A binder must repay the cost of stripping water from its target, and that is difficult where greasy side chains lie among charges and exposed backbone. The site considered here, on a bacterial phage ABA sandwich domain-containing protein, posed this problem across helices, strands and loops.

The target sequence was: MHPEIRKILSQKDIEWYGDLEDDCSARWAGLILRAEMMDDDRWWWAVSDAKNDLLEIDSSNNHDLICKTATSARTRAETAAKEYIHSFLGL

The starting nanobody, for which no binding pose could be assigned with confidence, was: QVQLQESGGGLVQAGGSLRLSCAASGSLGSDYAAGWYRQAPGKEREQVAGITSDGTTNYADSVKGRFTISRDNDTVYLQMNSLKPEDTAVYYCAALVLDKSGRSSLDLYWGQGTQVTVSS

Co-folded model of the target and the binder:
């Protein structure tokens, strides 16, 4: 694997923008990550393809675990995005 | 800005073969990974095959031994042998490209898809 690709895949500090305590998003590796507060102590997150609106890769709707904090929602979205890229690359 | 275009889809009888091609509108460089995905009606899109920049390949269990991914410069191929009706789907190619302009970044590109129909 090219060393620069490995560096990008190991990135720990994905930059999030918007209101980090309400509705925020990130762009990473051609993906869009979203985290949004639905109710007190209930957050939604999703990962989608930035260039293909028909492809939702994963979201909190596909899991039984409820995210209670903004940080938890962002972490779950980042994990799903990284797993998708690793799986895509066969790593 | 790169665009990917699939070709080689079509109708084939069970047991037959098809070869899909994925051409890029510009250079992908030497440092890209690529893959083929498929989506049948009413089902989620699934990875079929992937190839990394160093040539390492991986396959879904359902196609191992029948499908072969390869690449040649900026073209990615999927050789599909011993086709089955359950392989019927729209096939998408995708490339994860290292962009070295400015700060290094990865960009994921998708093709528009090509229909493969395997009849009994």
């Amino acid at each position: 694997m090219h060393p620069e690709i490995r560096k990008i895949l190991s990135q720990k500090d994905i930059e999030w923008y918007g209101d980090l305590e309400d509705d925020c998003s990130a762009r990473w590796a051609g993906l869009i990550l979203r985290a949004e507060m639905m109710d007190d102590d209930r957050w939604w997150w999703a990962v989608s393809d930035a260039k293909n609106d028909l492809l939702e890769i994963d979201s909190s709707n596909n899991h039984d675990l409820i995210c209670k904090t903004a940080t938890s929602a962002r972490t779950r979205a980042e994990t799903a995005a990284k797993e998708y890229i690793h799986s895509f690359l066969g790593l | 800005q790169v665009q990917l275009q699939e070709s080689g889809g079509g109708l084939v009888q069970a047991g037959g073969s098809l070869r899909l091609s994925c051409a890029a509108s510009g250079s992908l460089g030497s440092d890209y990974a690529a893959g083929w995905y498929r989506q049948a009606p009413g089902k989620e899109r699934e990875q079929v095959a992937g190839i990394t920049s160093d040539g390492t390949t991986n396959y879904a269990d359902s196609v191992k031994g029948r499908f072969t991914i390869s690449r040649d410069n900026d073209t990615v191929y999927l050789q599909m042998n011993s086709l089955k009706p359950e392989d019927t789907a729209v096939y998408y190619c995708a490339a994860l490209v290292l962009d070295k302009s400015g700060r290094s970044s990865l960009d994921l590109y998708w093709g528009q898809g090509t229909q493969v129909t395997v009849s009994s």

All structures and effects on binding were computed predictions, and none was measured. Residues are numbered sequentially along each chain, without an antibody scheme.

The first candidate, D31Y+L108Y, was modelled as a far stronger binder and became the running best. A defined pose emerged, with Tyr108 of the binder's CDR3 loop against the target's Ala29, Gly30, Leu31, Ile85 and Phe88, hydrogen bonding to Asp49, Lys51 and the Gly30 backbone. Tyrosine's ring and hydroxyl plausibly suited this mixed surface. Tyr31 in CDR1 found no consistent partner, although neither replacement was tested alone.

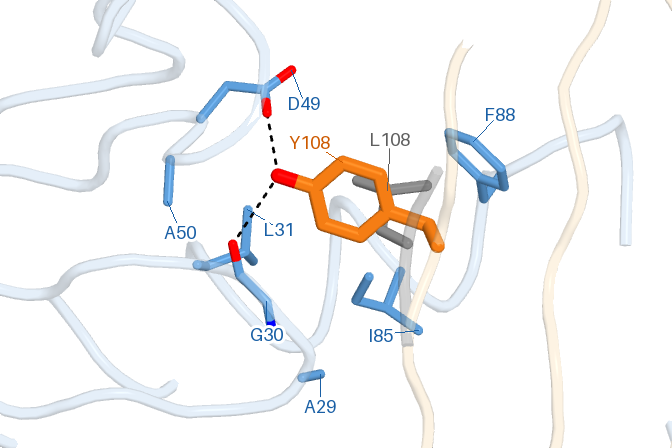
L108Y, with the old side chain gray, the new one orange and target residues, including Leu31, Asp49 and Phe88, blue. Throughout, dashed lines are the polar contacts of just the one model drawn; some don't hold up in repeat predictions, and the text doesn't count them.

The affinity of S104T was estimated to be lower than that of the running best. In CDR3, Ser104 had touched the target's Glu4 and Ile8 and hydrogen bonded to the glutamate. Threonine kept only the Ile8 contact, perhaps because its extra methyl turned the hydroxyl away.

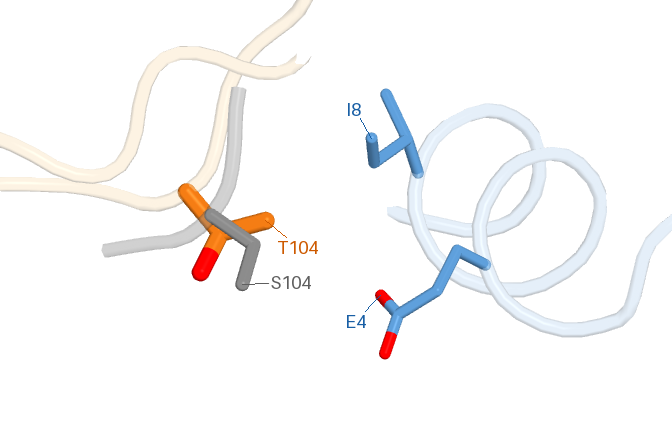
S104T beside target Glu4 and Ile8.

For Y32W, the prediction was much worse binding. Tyr32 in CDR1 had rested against the target's His2, Ile5 and Leu91, whereas tryptophan held no lasting contact. The binder's Tyr31 reached target His2, but Ser104 lost its bond to target Glu4. The larger ring apparently did not fit.

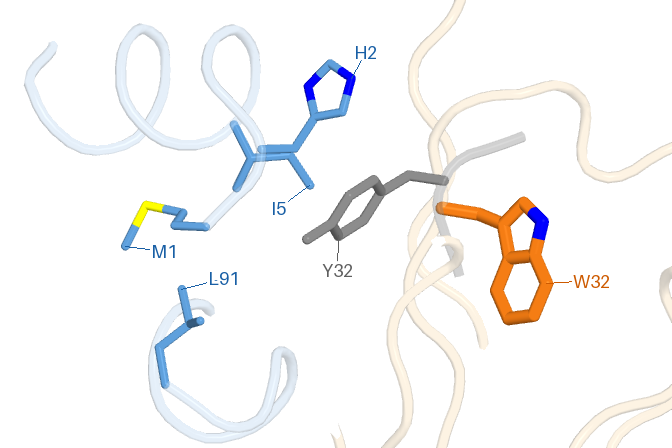
Y32W with target His2, Ile5 and Leu91.

S105M+Y109R was flagged for a steep fall in predicted affinity. The original CDR3 residues had only grazed the target, Ser105 at Ile8 and Tyr109 at Lys51, yet no reliable pose remained. Arginine may have been repelled by the lysine, but its effect could not be separated from the methionine's.

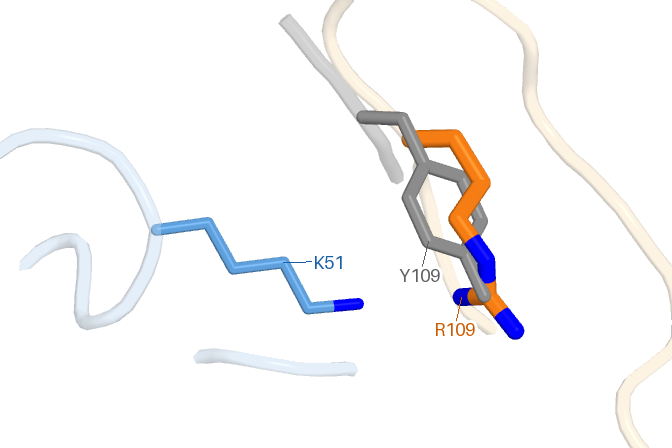
Y109R near target Lys51.

When S105W+Y108N was modelled, the complex was destabilized. Trp105 lay against the target's Ala29 and Gly30, while Asn108 hydrogen bonded to target Asp49 and Tyr84 but gave up the tyrosine's packing on Leu31, Ile85 and Phe88. The pose shifted, and the new contacts apparently failed to compensate for those lost.

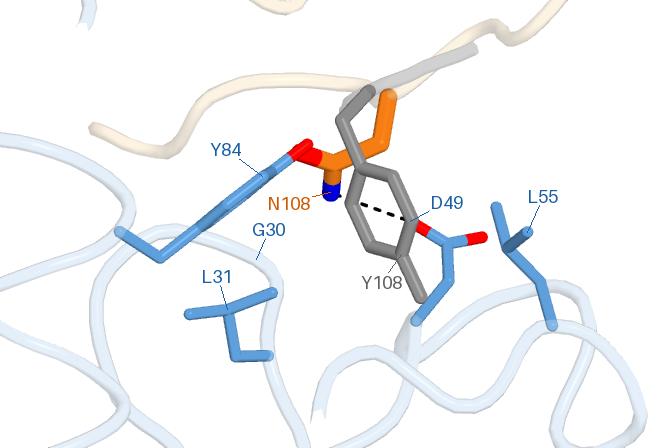
Y108N with target Leu31, Asp49 and Tyr84, the old binder superposed on the new pose.

G35S+S104R, modelled with the target, seemed no different as a binder and was not kept. Arg104 replaced serine's hydrogen bond to target Glu4 with a salt bridge, while position 35 in CDR1 brushed target Phe88 instead of Leu89. Elsewhere, the binder gained contacts with target Tyr84 and lost some made by its own Tyr32 and Tyr37, so gains and losses may have cancelled.

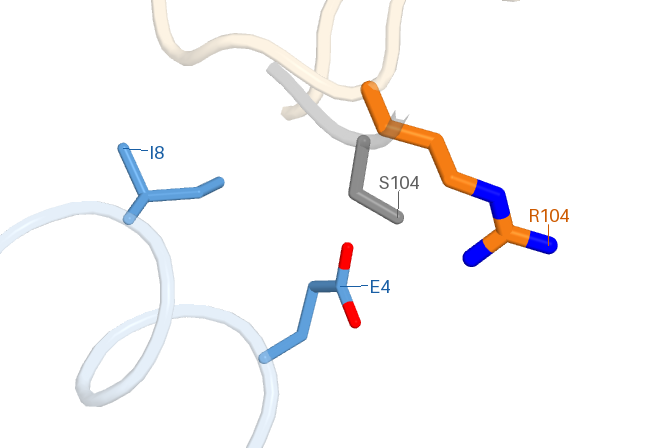
S104R beside target Glu4 and Ile8.

The estimated affinity of L96M+S105T exceeded that of the running best, and both CDR3 replacements were carried forward. Leu96 had packed against target Phe88, and the longer, flexible methionine reached Ile85 as well. Thr105 hydrogen bonded to the target's Gly30 backbone, where serine had merely skimmed Ile8. The binder's Thr52 and Asn58 also gained packing on target Leu91, though some other contacts lapsed. Either replacement could have supplied the benefit.

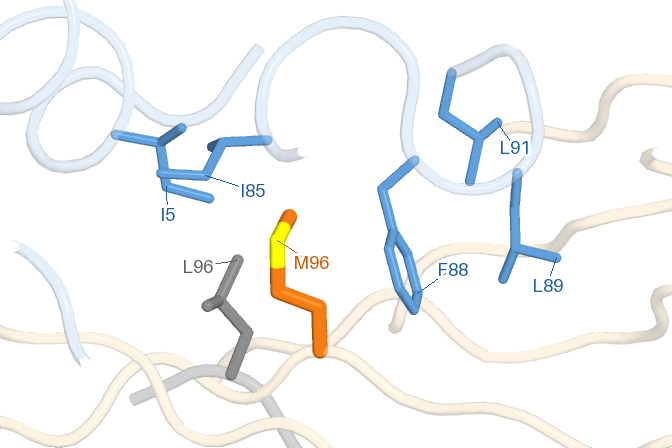
L96M among target Ile85, Phe88 and Leu89.

In brief, N58G+T105S was expected to bind far worse, and it had no dependable pose. Asn58 in CDR2 had lain against the target's Gly90 and Leu91 and bonded to the Gly90 backbone, while Thr105 had bonded to target Gly30. Since earlier designs docked with Ser105, removing the asparagine side chain was the likelier cause, though it was not isolated.

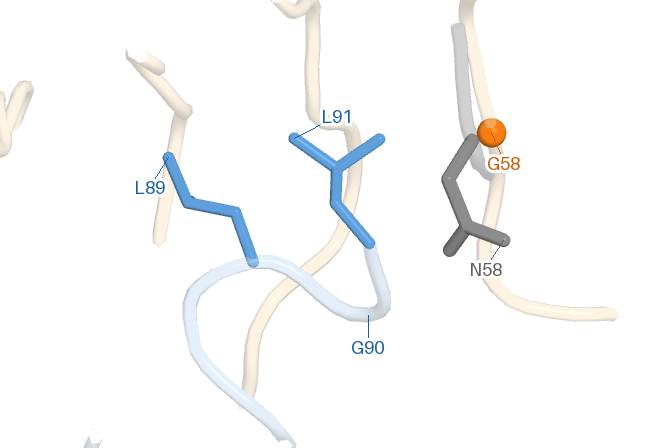
N58G with target Leu89, Gly90 and Leu91, superposed on the earlier pose.

Computed affinity dropped sharply for T105S+Y108N. Ser105 lost the bond to the target's Gly30 backbone. In a shifted pose, Asn108 engaged target Asp49 and Tyr84 but left Gly30 and Leu31. Both candidates with Asn108 thus fared poorly, suggesting that a small amide could not replace the ring, although each carried a second replacement.

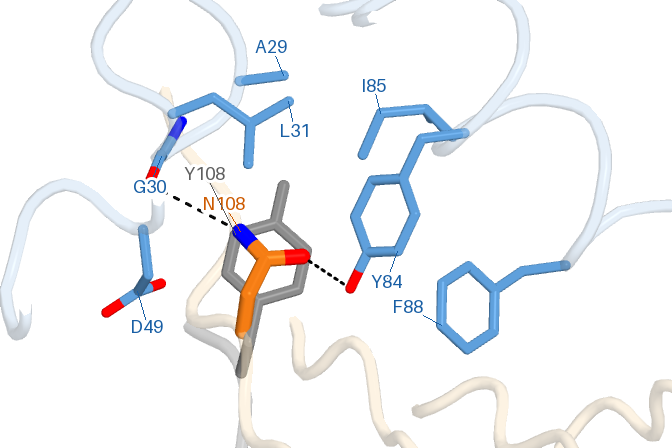
Y108N among target Gly30, Leu31, Asp49 and Tyr84.

Modelling G50D+T105N greatly destabilized the complex and left its geometry uncertain. Gly50 in CDR2 had sat just within reach of the target's Leu89 and Leu91, where a carboxylate would probably be costly to bury. Asparagine may also have been unable to reproduce the bond from Thr105 to target Gly30.

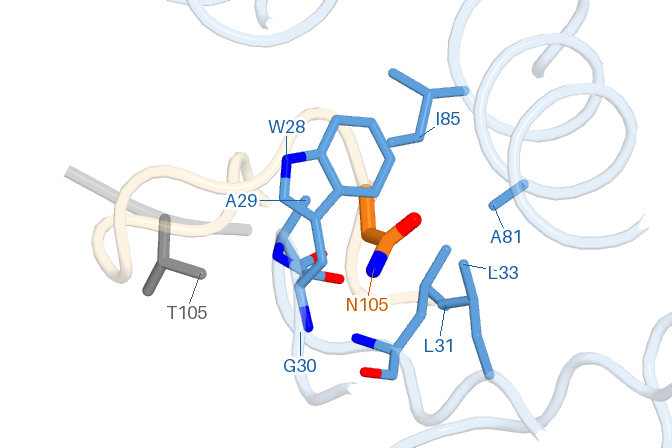
T105N near target Ala29, Gly30 and Leu31, superposed on the earlier pose.

G35V+T52I appeared in the model to be a far weaker binder, with no settled pose. Gly35 had lightly touched target Leu89, and Thr52 had packed against target Leu91. Nonpolar replacements might seem suited to leucines, but their branched bulk may have crowded the interface or the nanobody itself.

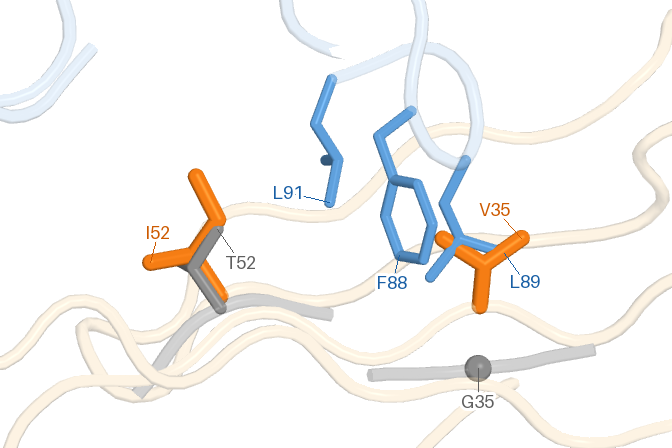
G35V+T52I with target Phe88, Leu89 and Leu91, superposed on the earlier pose.

The affinity of N58H was estimated to be higher, making it the running best. Histidine preserved the hydrogen bond to the target's Gly90 backbone and packed on Leu89 and Gly90 instead of Gly90 and Leu91. Its ring plausibly offered a broader surface while retaining a polar group. Elsewhere, the binder's Ala33 met target Phe88, and its Met96 reached target Leu89, which framework Tyr37 left to bond with target Ser87.

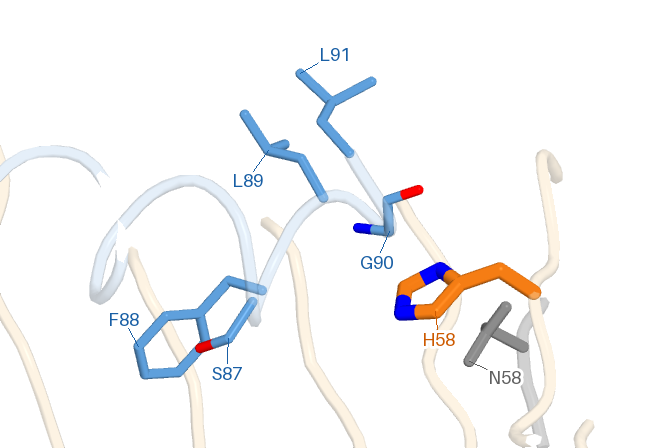
N58H beside target Leu89, Gly90 and Leu91.

The forecast for A33L+Y108M was much poorer binding, without a trustworthy pose. Ala33 in CDR1 and Tyr108 had both touched target Phe88, and the tyrosine had also bonded to the target's Ala29 backbone. Leucine may have been too large, and methionine lacked both ring and hydroxyl; either could have been responsible.

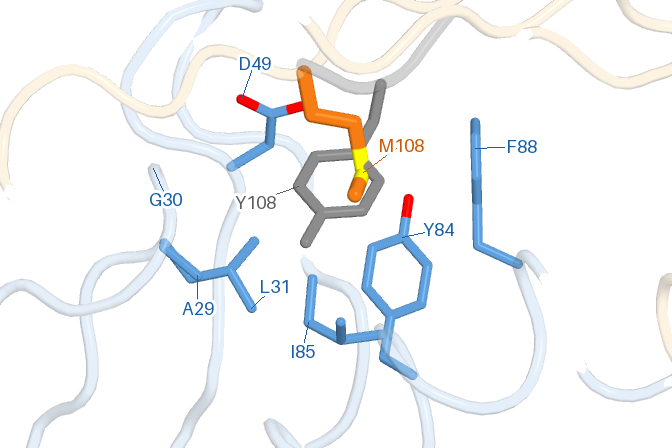
Y108M among target Ala29, Leu31, Tyr84 and Phe88.

S104G registered a decline in predicted affinity. Glycine lost the hydrogen bond to target Glu4 and only brushed Ile8. Threonine had also lost that bond and fared worse, whereas the arginine candidate had paired with the glutamate and held level, suggesting that this polar link mattered.

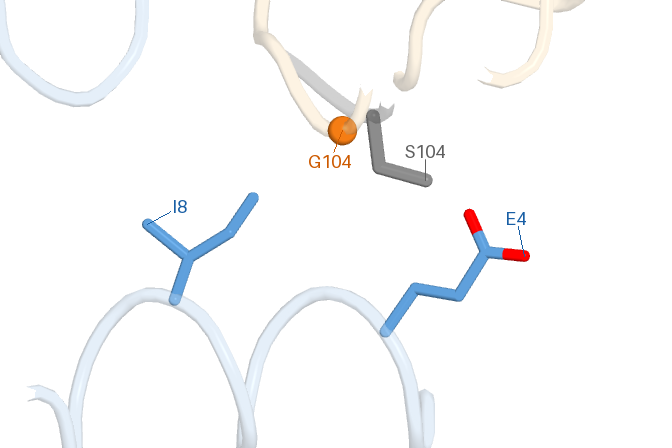
S104G beside target Glu4 and Ile8.

When A94M was modelled, the complex was severely destabilized and no clear pose survived. Ala94, at the base of CDR3, had packed directly against target Phe88, probably leaving no room for a longer side chain.

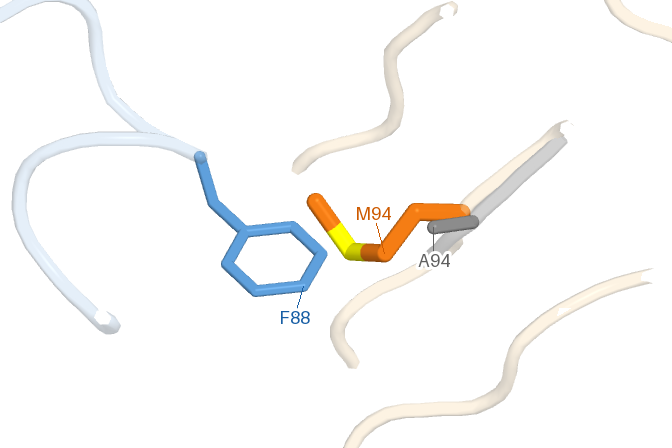
A94M with target Phe88, superposed on the earlier pose.

G50A+K100R, modelled in complex, seemed a far weaker binder. Ala50 touched the target's Leu89 and Leu91 where glycine had made no steady contact, and Arg100 in CDR3 lost only lysine's glancing contacts with target His2 and Glu4. These contacts did not explain so large a decline.

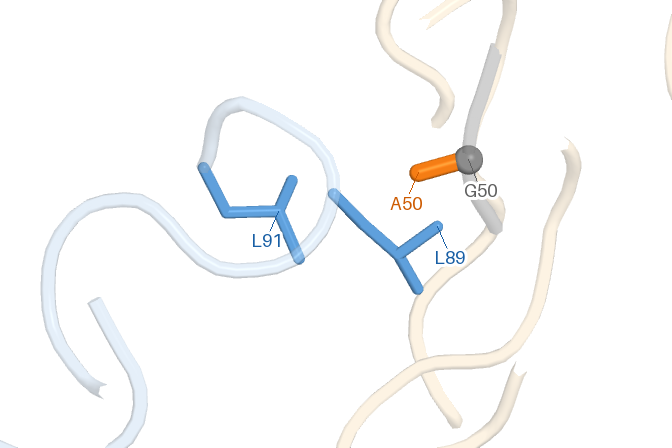
G50A with target Leu89 and Leu91, the old binder superposed on the new pose.

The best design overall was D31Y+N58H+L96M+S105T+L108Y, which had a confidently modelled interface and was predicted to bind far better than the start.

Its sequence was: QVQLQESGGGLVQAGGSLRLSCAASGSLGSYYAAGWYRQAPGKEREQVAGITSDGTTHYADSVKGRFTISRDNDTVYLQMNSLKPEDTAVYYCAAMVLDKSGRSTLDYYWGQGTQVTVSS

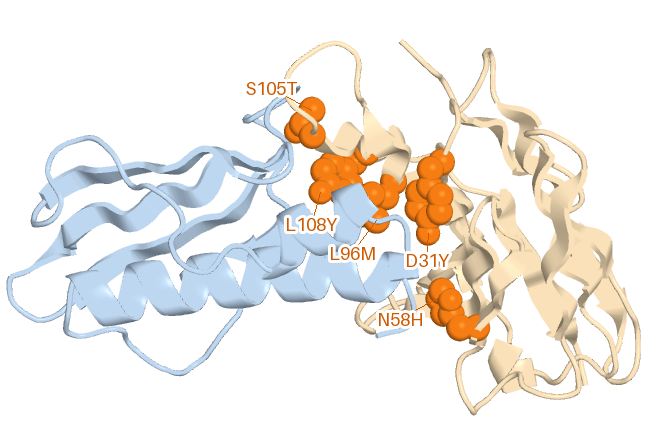
The final complex, with the target pale blue, the binder pale orange and side chains differing from the start as orange spheres.

The predictions favored a binder that covered the target's nonpolar surface around Ile85 and Phe88. The binder's Tyr108 and Trp110 supplied aromatic rings able to hydrogen bond, Met96 and Leu106 supplied aliphatic packing, and the small Ala33 and Ala94 fitted close to the phenylalanine. Its Tyr31 and Leu98 covered the target's amino-terminal end.

Around this core, the predictions favored well-placed polar groups: histidine at binder position 58 for the target's Gly90 backbone, threonine at 105 for its Gly30 backbone, serine at 104 for its Glu4, tyrosine at 37 for its Ser87 and aspartate at 107 for its Lys51. They disfavored extra bulk at binder positions 32 and 94 and loss of the polar link at 104. Less certainly, because the replacements came in pairs, they also disfavored removing the ring at 108 or enlarging the glycine at 50.